The binder covered a largely hydrophobic surface of an archaeal Holliday junction resolvase, an enzyme that cuts four-way DNA junctions. The target's C-terminal strand ran through the middle of this site, flanked by neighbouring strands and by helices bearing both nonpolar and charged side chains.

Target sequence: MVTNYERGRAFEYRVKQYLEKQGYFVVRSAGSHFPDLIAIKHGKVLAVEVKRYKPSQSVIQEVEEKAQELLRYGITPCLAYLDGDGKIRLVIL

Starting nanobody sequence: QVQLQESGGGLVQAGGSLRLSCTYSGQIIRPYAMGWFRQAPGKERETVATIRWLSGTTQYADAVKGRFTISRDNAKDTVYLEMNSLKPEDTAVYYCASLGFNPRTGKFDNWGQGTQVTVSS

The predicted pose of the binder on its target:
Amino acid sequence: MVTNYERGRAFEYRVKQYLEKQGYFVVRSAGSHFPDLIAIKHGKVLAVEVKRYKPSQSVIQEVEEKAQELLRYGITPCLAYLDGDGKIRLVIL
Amino acid sequence: QVQLQESGGGLVQAGGSLRLSCTYSGQIIRPYAMGWFRQAPGKERETVATIRWLSGTTQYADAVKGRFTISRDNAKDTVYLEMNSLKPEDTAVYYCASLGFNPRTGKFDNWGQGTQVTVSS
């Protein structure tokens, strides 16, 4: 049986692969700490939080609050989620 | 490269309506926010309306509240400005813009070419 944790990790890996195809060097963080991924391309550093499904407004606010301190380092916080059409969506927080 | 394409401008009589569209393309990462701005001849460019891409939260200039509505279509990567009860003072070039990688500045960093809206008496 595949756990919810394992399903979340699998999608996280899919997002990592997607970003790598776009030219990013991607590191996954250990455990469940924010952010799930750090993605680096010349002149850009993204902190990516991964949600398997489109998040609610309360979840968006929660992630935005966690991301706030990263802005002072020039790190761009992003949310990645799977849309209802099966596509990965990336949005700046 | 971010590309913004406006459409929907034109000539309309006072009291009429227009719908402007702006398509966002050229990047896989959607912006923090999109907005509509306008500039009348001899005047400074001013904010009309903004929308947070993810949350859908909107803000409006006082001059357009109750008459204009900003919205977005995530599937089409398009932002709309529905303009009702138009007045001659709404005559301007309307620009679409996006706020991207450093939203703390509040400075919209990509701009469209603009679309003319002319409201006659």

Residues are numbered sequentially along each chain, not by an antibody scheme. All structures were computed, and every effect comes from a model's rating of the interface rather than from measurement.

At the outset, the binder's CDR1 loop lay along the terminal strand, with backbone hydrogen bonds to target Leu90 and Ile92. CDR2 reached target Ile60, Glu64 and Leu79, while CDR3 met Lys44, Leu71 and Thr76. Each variant was made from, and compared with, the best design up to that point, called the current lead.

P103K replaced a CDR3 proline that only grazed target Leu93. The modelled interface improved, and the variant became the current lead. The lysine rested against Leu93 and hydrogen-bonded to its backbone. Elsewhere, binder Leu54 gained a backbone hydrogen bond to target Lys54, and binder Phe101 lost one to target Thr76. Release from proline's rigidity may have mattered more than the lysine's own contacts.

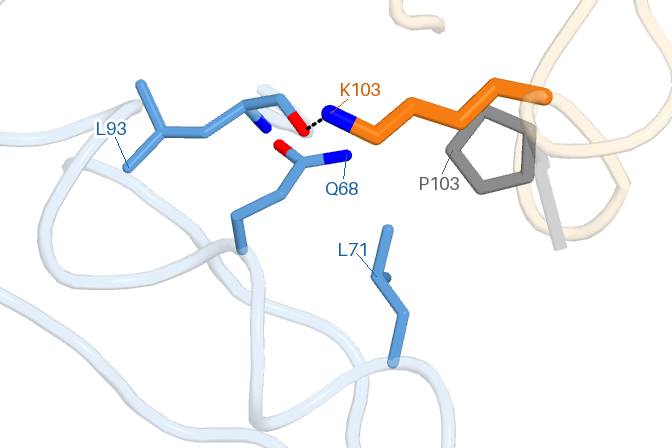
P103K beside target Gln68, Leu71 and Leu93, with the old side chain in gray, the new one in orange and target residues in blue. Dashes in these pictures mark polar contacts in a single prediction; the description keeps to bonds found in a majority of the models.

I29L+L54P altered two hydrophobic contacts. In CDR1, Ile29 lay against target Leu46, Leu90 and Ile92; in CDR2, Leu54 touched target Ile60, Leu79, Tyr81 and Val91 and bonded to Lys54. The pair was predicted to bind much more weakly, and the model found no reliable placement for it. Proline lacks both leucine's reach and a backbone NH, making it a plausible cause, although the mutations were not separated.

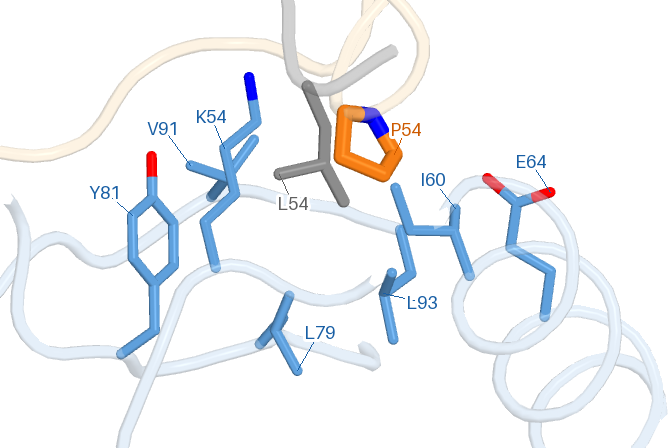
L54P, overlaid on the earlier design's pose, near target Lys54, Ile60, Leu79, Tyr81 and Val91.

I29F+R30K changed the same isoleucine and its neighbour Arg30, which paired its backbone with target Leu90 and Ile92, touched Val91 and sat near the like charge of Arg89. This variant was predicted to bind more tightly, and both mutations were carried forward. Phe29 kept the isoleucine's partners and added target Leu19, Tyr24 and Cys78. Lys30 preserved the backbone pairing without the close approach to Arg89. Fuller packing, reduced repulsion or both could explain the gain.

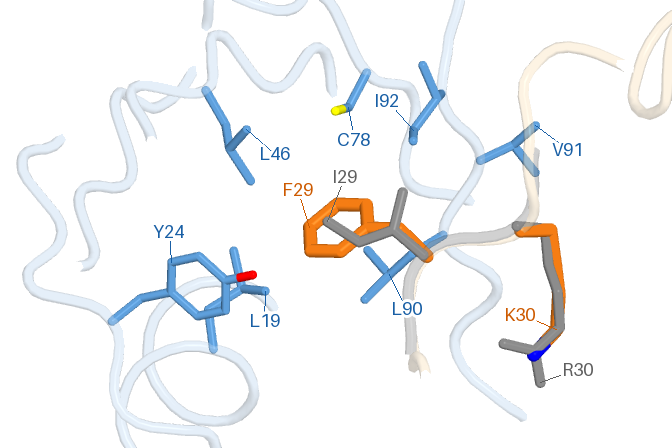
I29F+R30K among target Leu19, Tyr24, Leu46, Cys78, Leu90, Val91 and Ile92.

P31L+S55K combined a mutation at CDR1 Pro31, which brushed target Val91 and Ile92, with one at CDR2 Ser55, whose backbone bonded to target Gln57. The modelled interface deteriorated sharply. Lys55 touched target Ile60 and formed a salt bridge with Glu64, while Leu31 hardly reached Ile92. Binder Phe29, Trp53 and Leu54 each lost a hydrophobic contact, suggesting that one mutation or both had disturbed the seating of the loops.

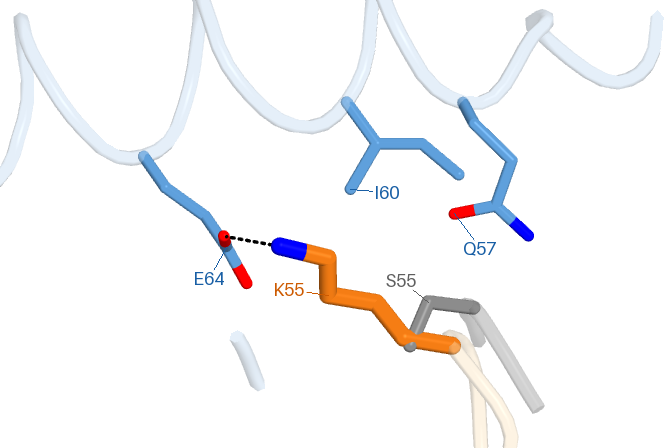
S55K with target Gln57, Ile60 and Glu64.

I28M+Y32L modified CDR1, where Ile28 rested on target Gln22 and Leu90, and Tyr32 on target Ile92 and Leu93. The combination was expected to hurt badly. Both replacements kept those partners, and Met28 added target Tyr18. However, binder Lys30 came close to target Arg89, and CDR3 lost contacts with target Leu71 and Ile92. These shifts did not clearly account for so large a decline.

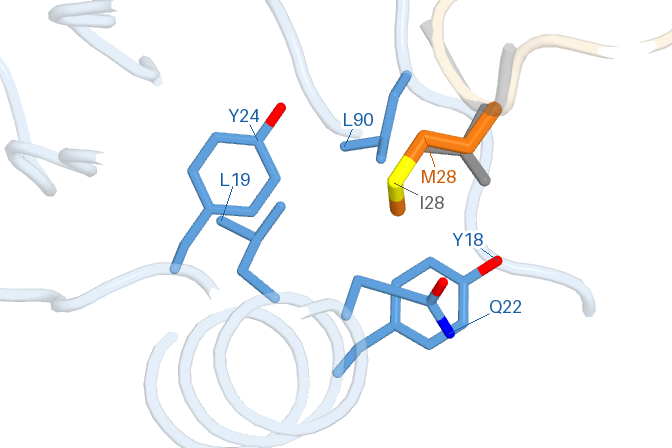
I28M near target Tyr18, Gln22 and Leu90.

S55T added a methyl group to the CDR2 serine bonded to target Gln57. Tighter binding was predicted, and this variant took over as the current lead. Thr55 only skimmed target Gln57 and Ile60, but neighbouring Leu54 recovered its hydrogen bond to target Lys54 and its contact with Tyr81. The branched side chain may have steadied the loop, outweighing the loss of two CDR3 contacts and a salt bridge between binder Asp77 and target Arg89.

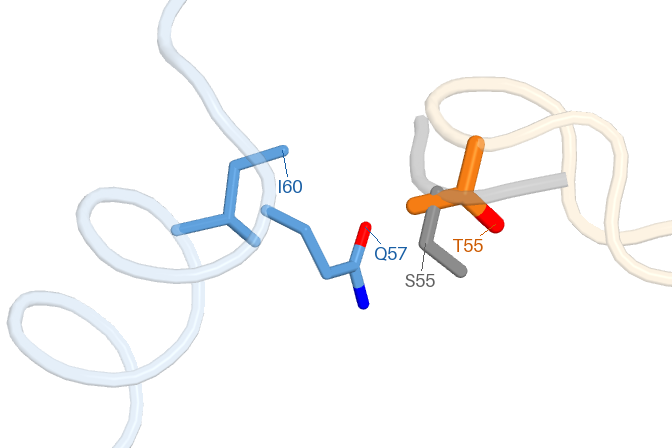
S55T beside target Gln57 and Ile60.

R52L substituted leucine for the CDR2 arginine that formed a salt bridge with target Glu64. The modelled interface deteriorated. Leu52 made no consistent contact with the target, presumably because a shorter, uncharged side chain could neither reach nor complement the glutamate.

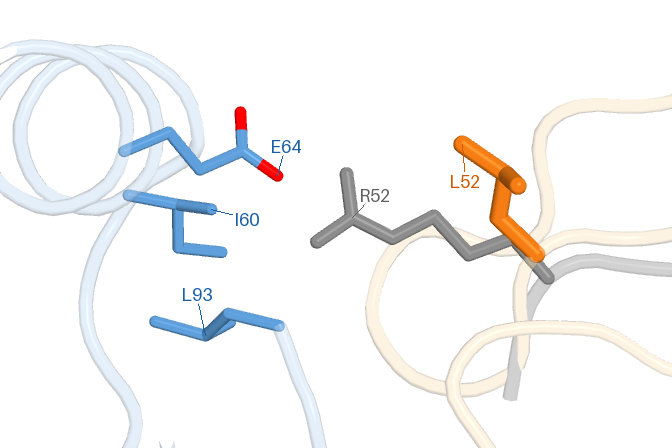
R52L with target Ile60, Glu64 and Leu93.

F101Y placed a hydroxyl on the CDR3 ring lying against target Lys44, Leu46, Thr76 and Ile92. Predicted binding was essentially unchanged, so the current lead stood. Tyr101 retained every partner except Leu46, suggesting that this position could accommodate a polar tip without profiting from it.

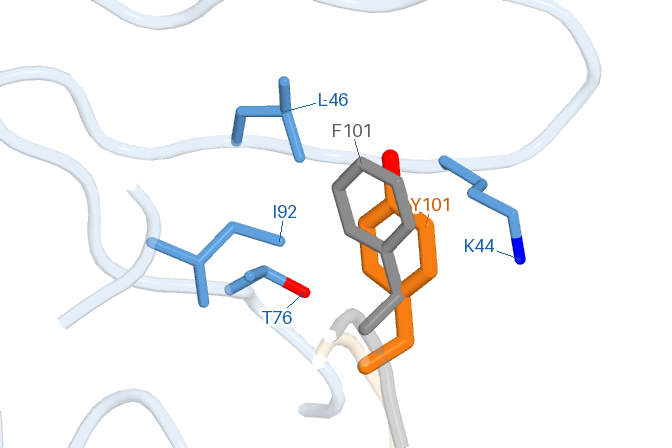
F101Y among target Lys44, Leu46, Thr76 and Ile92.

F29W+L54F enlarged two binder side chains. Phe29 occupied a pocket of target Leu19, Tyr24, Leu46, Val48, Cys78 and Leu90, while Leu54 covered the patch of target Ile60, Leu79, Tyr81 and Val91. Far weaker binding was predicted, with no dependable binding geometry. Crowding at either site or both was a reasonable, unconfirmed explanation.

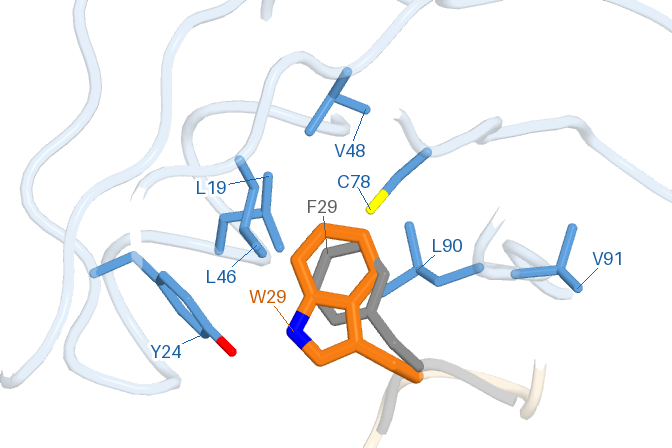
F29W, overlaid on the earlier design's pose, with target Leu19, Tyr24, Leu46, Val48, Cys78 and Leu90.

I28P+Y32R returned to the CDR1 residues that touched target Gln22 and Leu90, and Ile92 and Leu93, respectively. Together the mutations were expected to hurt. All those contacts survived, and Arg32 added a salt bridge with target Glu64 and a hydrogen bond to the Leu93 backbone. The contacts thus left the result unexplained; proline may have strained the loop, or tyrosine's flat ring may have fitted better.

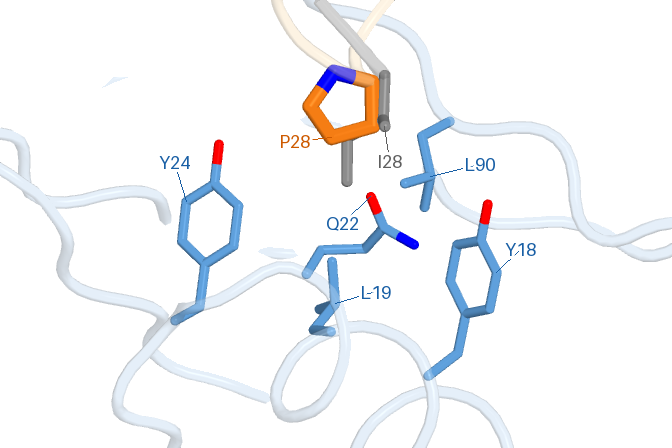
I28P near target Tyr18, Gln22 and Leu90.

K30L+G100E changed Lys30, the CDR1 residue paired with the target's terminal strand, and Gly100, a CDR3 residue in faint contact with target Ile92. The modelled interface was about as good as before, and neither mutation was kept. Leu30 maintained both the backbone bonds and the contact with target Val91, consistent with a role carried mainly by the main chain. Glu100 leaned on Ile92 and binder Asp77 regained its salt bridge, but binder Phe101 lost target Lys44 and Leu46, so gains and losses may have cancelled.

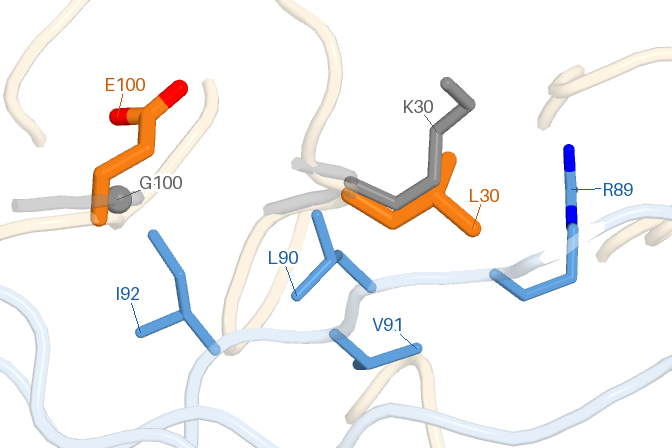
K30L+G100E along target Arg89, Leu90, Val91 and Ile92.

F29Y added a hydroxyl to the CDR1 ring in the pocket around target Leu46 and Cys78. This variant was predicted to bind more weakly. Tyr29 hydrogen-bonded to target Lys44 and touched Ile92, but of its former pocket partners only Leu90 remained. The hydroxyl probably drew the ring out of nonpolar surroundings where it could not be satisfied.

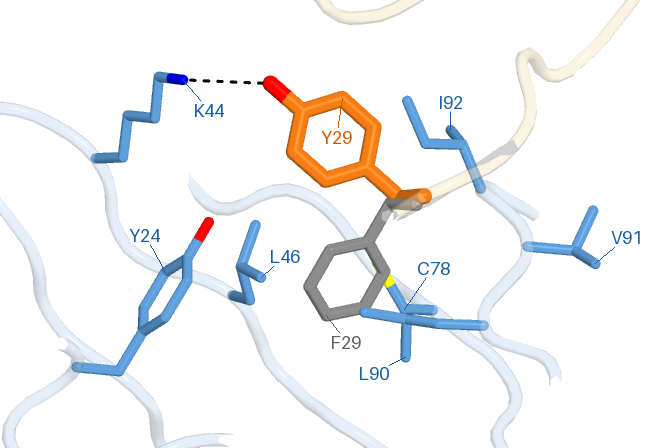
F29Y with target Tyr24, Lys44, Leu46, Cys78, Leu90 and Ile92.

Q27N shortened a CDR1 side chain that lightly brushed target Tyr24 and Lys44. It was expected neither to help nor to hurt, and was not adopted. Asn27 had no persistent partner, which suggested that the glutamine had contributed little.

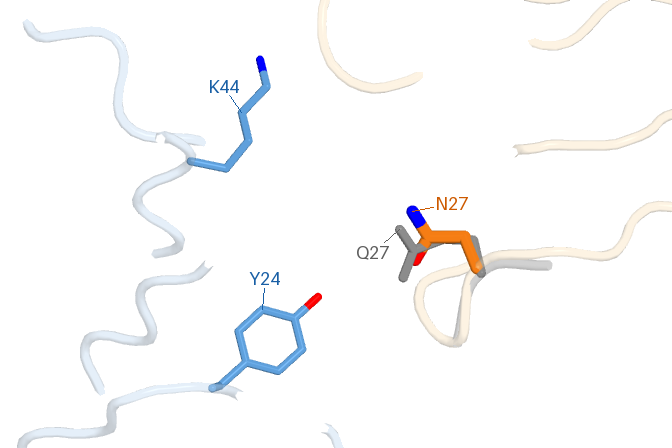
Q27N near target Tyr24 and Lys44.

L54I moved the branch point of the CDR2 leucine that bonded to target Lys54 and covered Ile60, Leu79, Tyr81 and Val91. The modelled interface held steady, and leucine was retained. Ile54 kept the packing but lost the hydrogen bond, implying that an aliphatic group of this size mattered more than that bond.

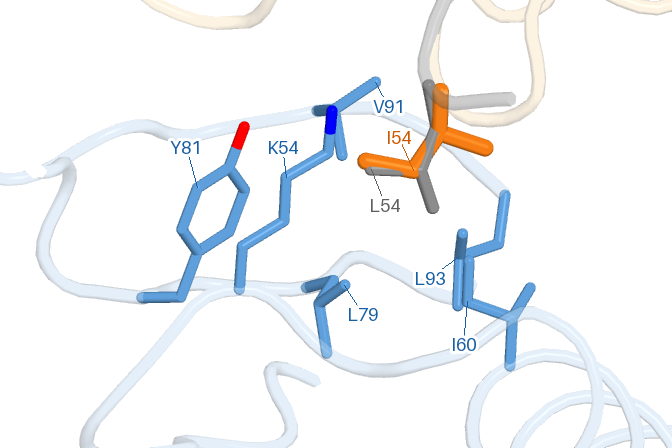
L54I among target Lys54, Ile60, Leu79, Tyr81 and Val91.

L54F, this time alone, put an aromatic ring in place of the same leucine on the patch around target Leu79. The mutation was expected to hurt. Phe54 touched the same hydrophobic residues plus target Lys54 and Pro55, but lost the backbone bond; binder Thr55 and Arg104 gained hydrogen bonds to the target. Despite these additions, the ring apparently fitted less well. The decline was milder than with F29W+L54F, suggesting that Trp29 had added to that loss.

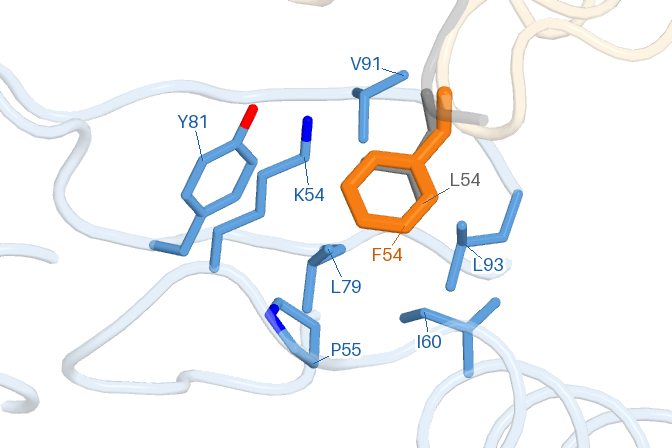
L54F with target Lys54, Pro55, Ile60, Leu79, Tyr81 and Val91.

K103G removed the CDR3 side chain that touched target Leu93 and bonded to its backbone. No appreciable change in binding was predicted, and the lysine stayed. Gly103 made only glancing contact with target Ile92 and Leu93, while binder Arg104 gained a hydrogen bond to target Gln68. That bond may have compensated, or the earlier benefit of P103K may have come chiefly from removing proline.

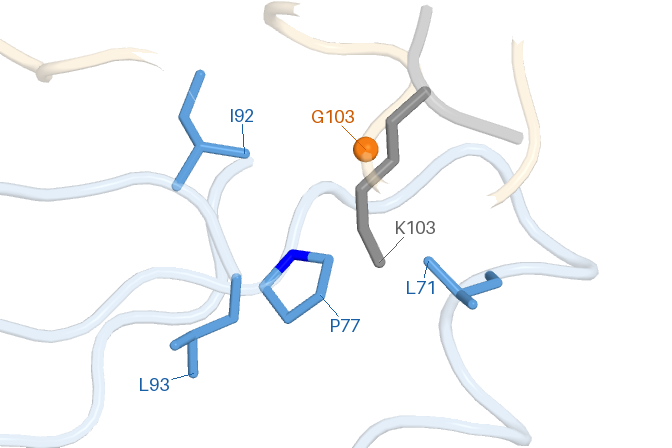
K103G near target Leu71, Pro77, Ile92 and Leu93.

L54F+F101M paired the aromatic substitution of Leu54, on the target's Leu79 patch, with replacement of the CDR3 ring touching target Lys44, Leu46, Thr76 and Ile92. The modelled interface deteriorated. Phe54 made the same contacts as it had alone, and Met101 kept all its predecessor's partners but Lys44. Because L54F was already unfavourable, it probably accounted for the decline, and methionine offered no evident rescue.

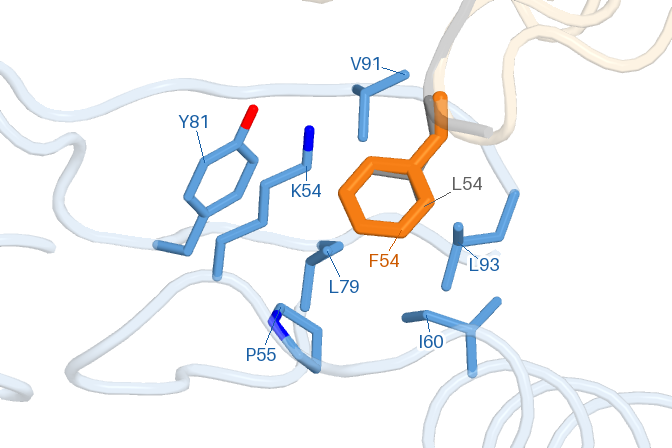
L54F, from the double mutant, beside target Lys54, Pro55, Ile60, Leu79, Tyr81 and Val91.

I28Y+L54G enlarged the CDR1 residue resting on target Gln22 and Leu90 and removed the CDR2 side chain covering target Ile60, Leu79, Tyr81 and Val91. Predicted binding fell steeply, and the model could not settle on a convincing complex. Glycine would have left the hydrophobic patch uncovered, although the tyrosine could also have been responsible.

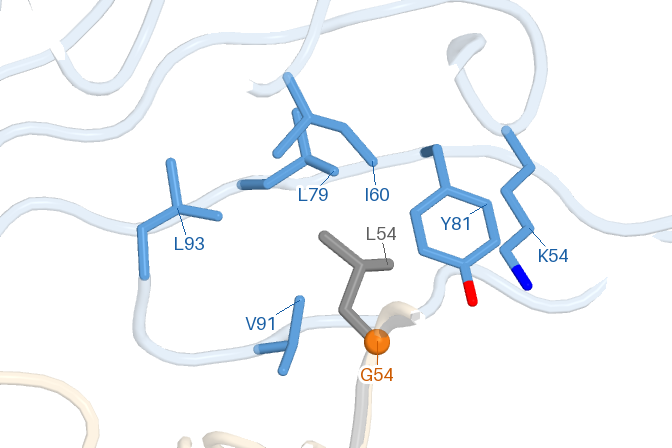
L54G, overlaid on the earlier design's pose, near target Ile60, Leu79, Tyr81 and Val91.

T55D introduced a negative charge at the CDR2 threonine that skimmed target Gln57 and Ile60. Weaker binding was predicted, and the current lead remained. Asp55 lay against Gln57 without gaining a hydrogen bond or salt bridge. The cost of partly burying an unpaired carboxylate, or the loss of threonine's influence on the loop, may have been responsible.

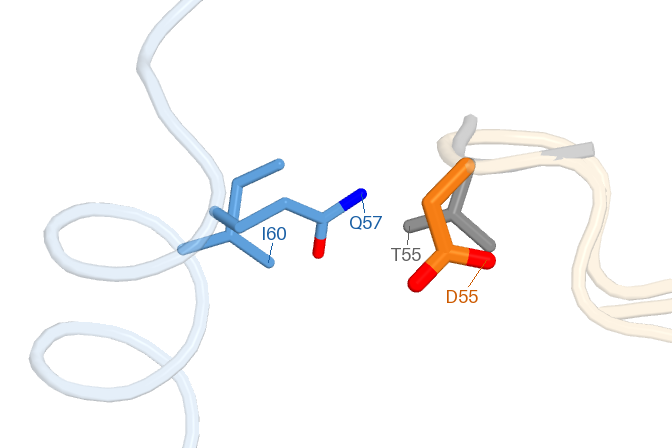
T55D beside target Gln57 and Ile60.

The best design overall was therefore I29F+R30K+S55T+P103K. It was predicted to bind far more tightly than the starting nanobody, with a confidently modelled interface.

Final nanobody sequence: QVQLQESGGGLVQAGGSLRLSCTYSGQIFKPYAMGWFRQAPGKERETVATIRWLTGTTQYADAVKGRFTISRDNAKDTVYLEMNSLKPEDTAVYYCASLGFNKRTGKFDNWGQGTQVTVSS

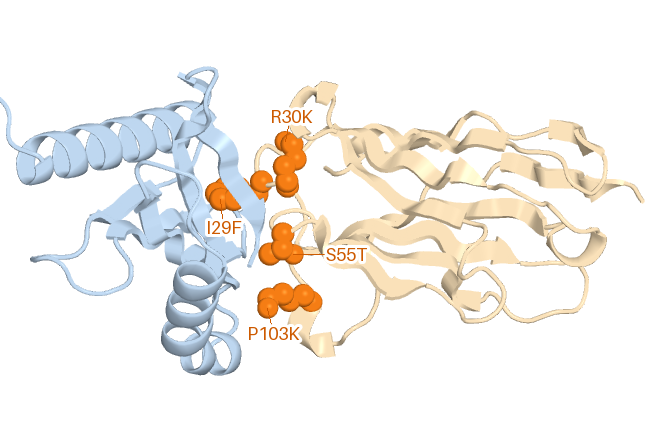
The whole final complex, with the target in pale blue, the binder in pale orange and the side chains that differ from the start as orange spheres.

For this target, the predictions favoured two well-fitted hydrophobic anchors on either side of a backbone pairing. Binder position 29 was best served by phenylalanine in the pocket around target Leu46 and Cys78, and position 54 by leucine or isoleucine on the patch around Leu79. Position 30 supplied the backbone bonds to target Leu90 and Ile92, with some apparent freedom of side chain. Around this core, the models preferred arginine at binder position 52 opposite target Glu64 and a small, neutral threonine at 55. Position 101 accepted phenylalanine or tyrosine, and 103 did better with lysine than with proline, with glycine matching lysine. Binder Ile28 and Tyr32 seemed worth keeping, although they were only changed in pairs.

The predictions argued against a hydroxyl on the ring at 29, phenylalanine at 54, aspartate at 55 and loss of the salt bridge at 52. Tryptophan at 29, proline or glycine at 54 and lysine at 55 were also suspect, on the weaker evidence of double mutants. Extra polar bonds repeatedly failed to improve the modelled interface, which appeared to depend more on side chains that matched the size and shape of the target's nonpolar surfaces.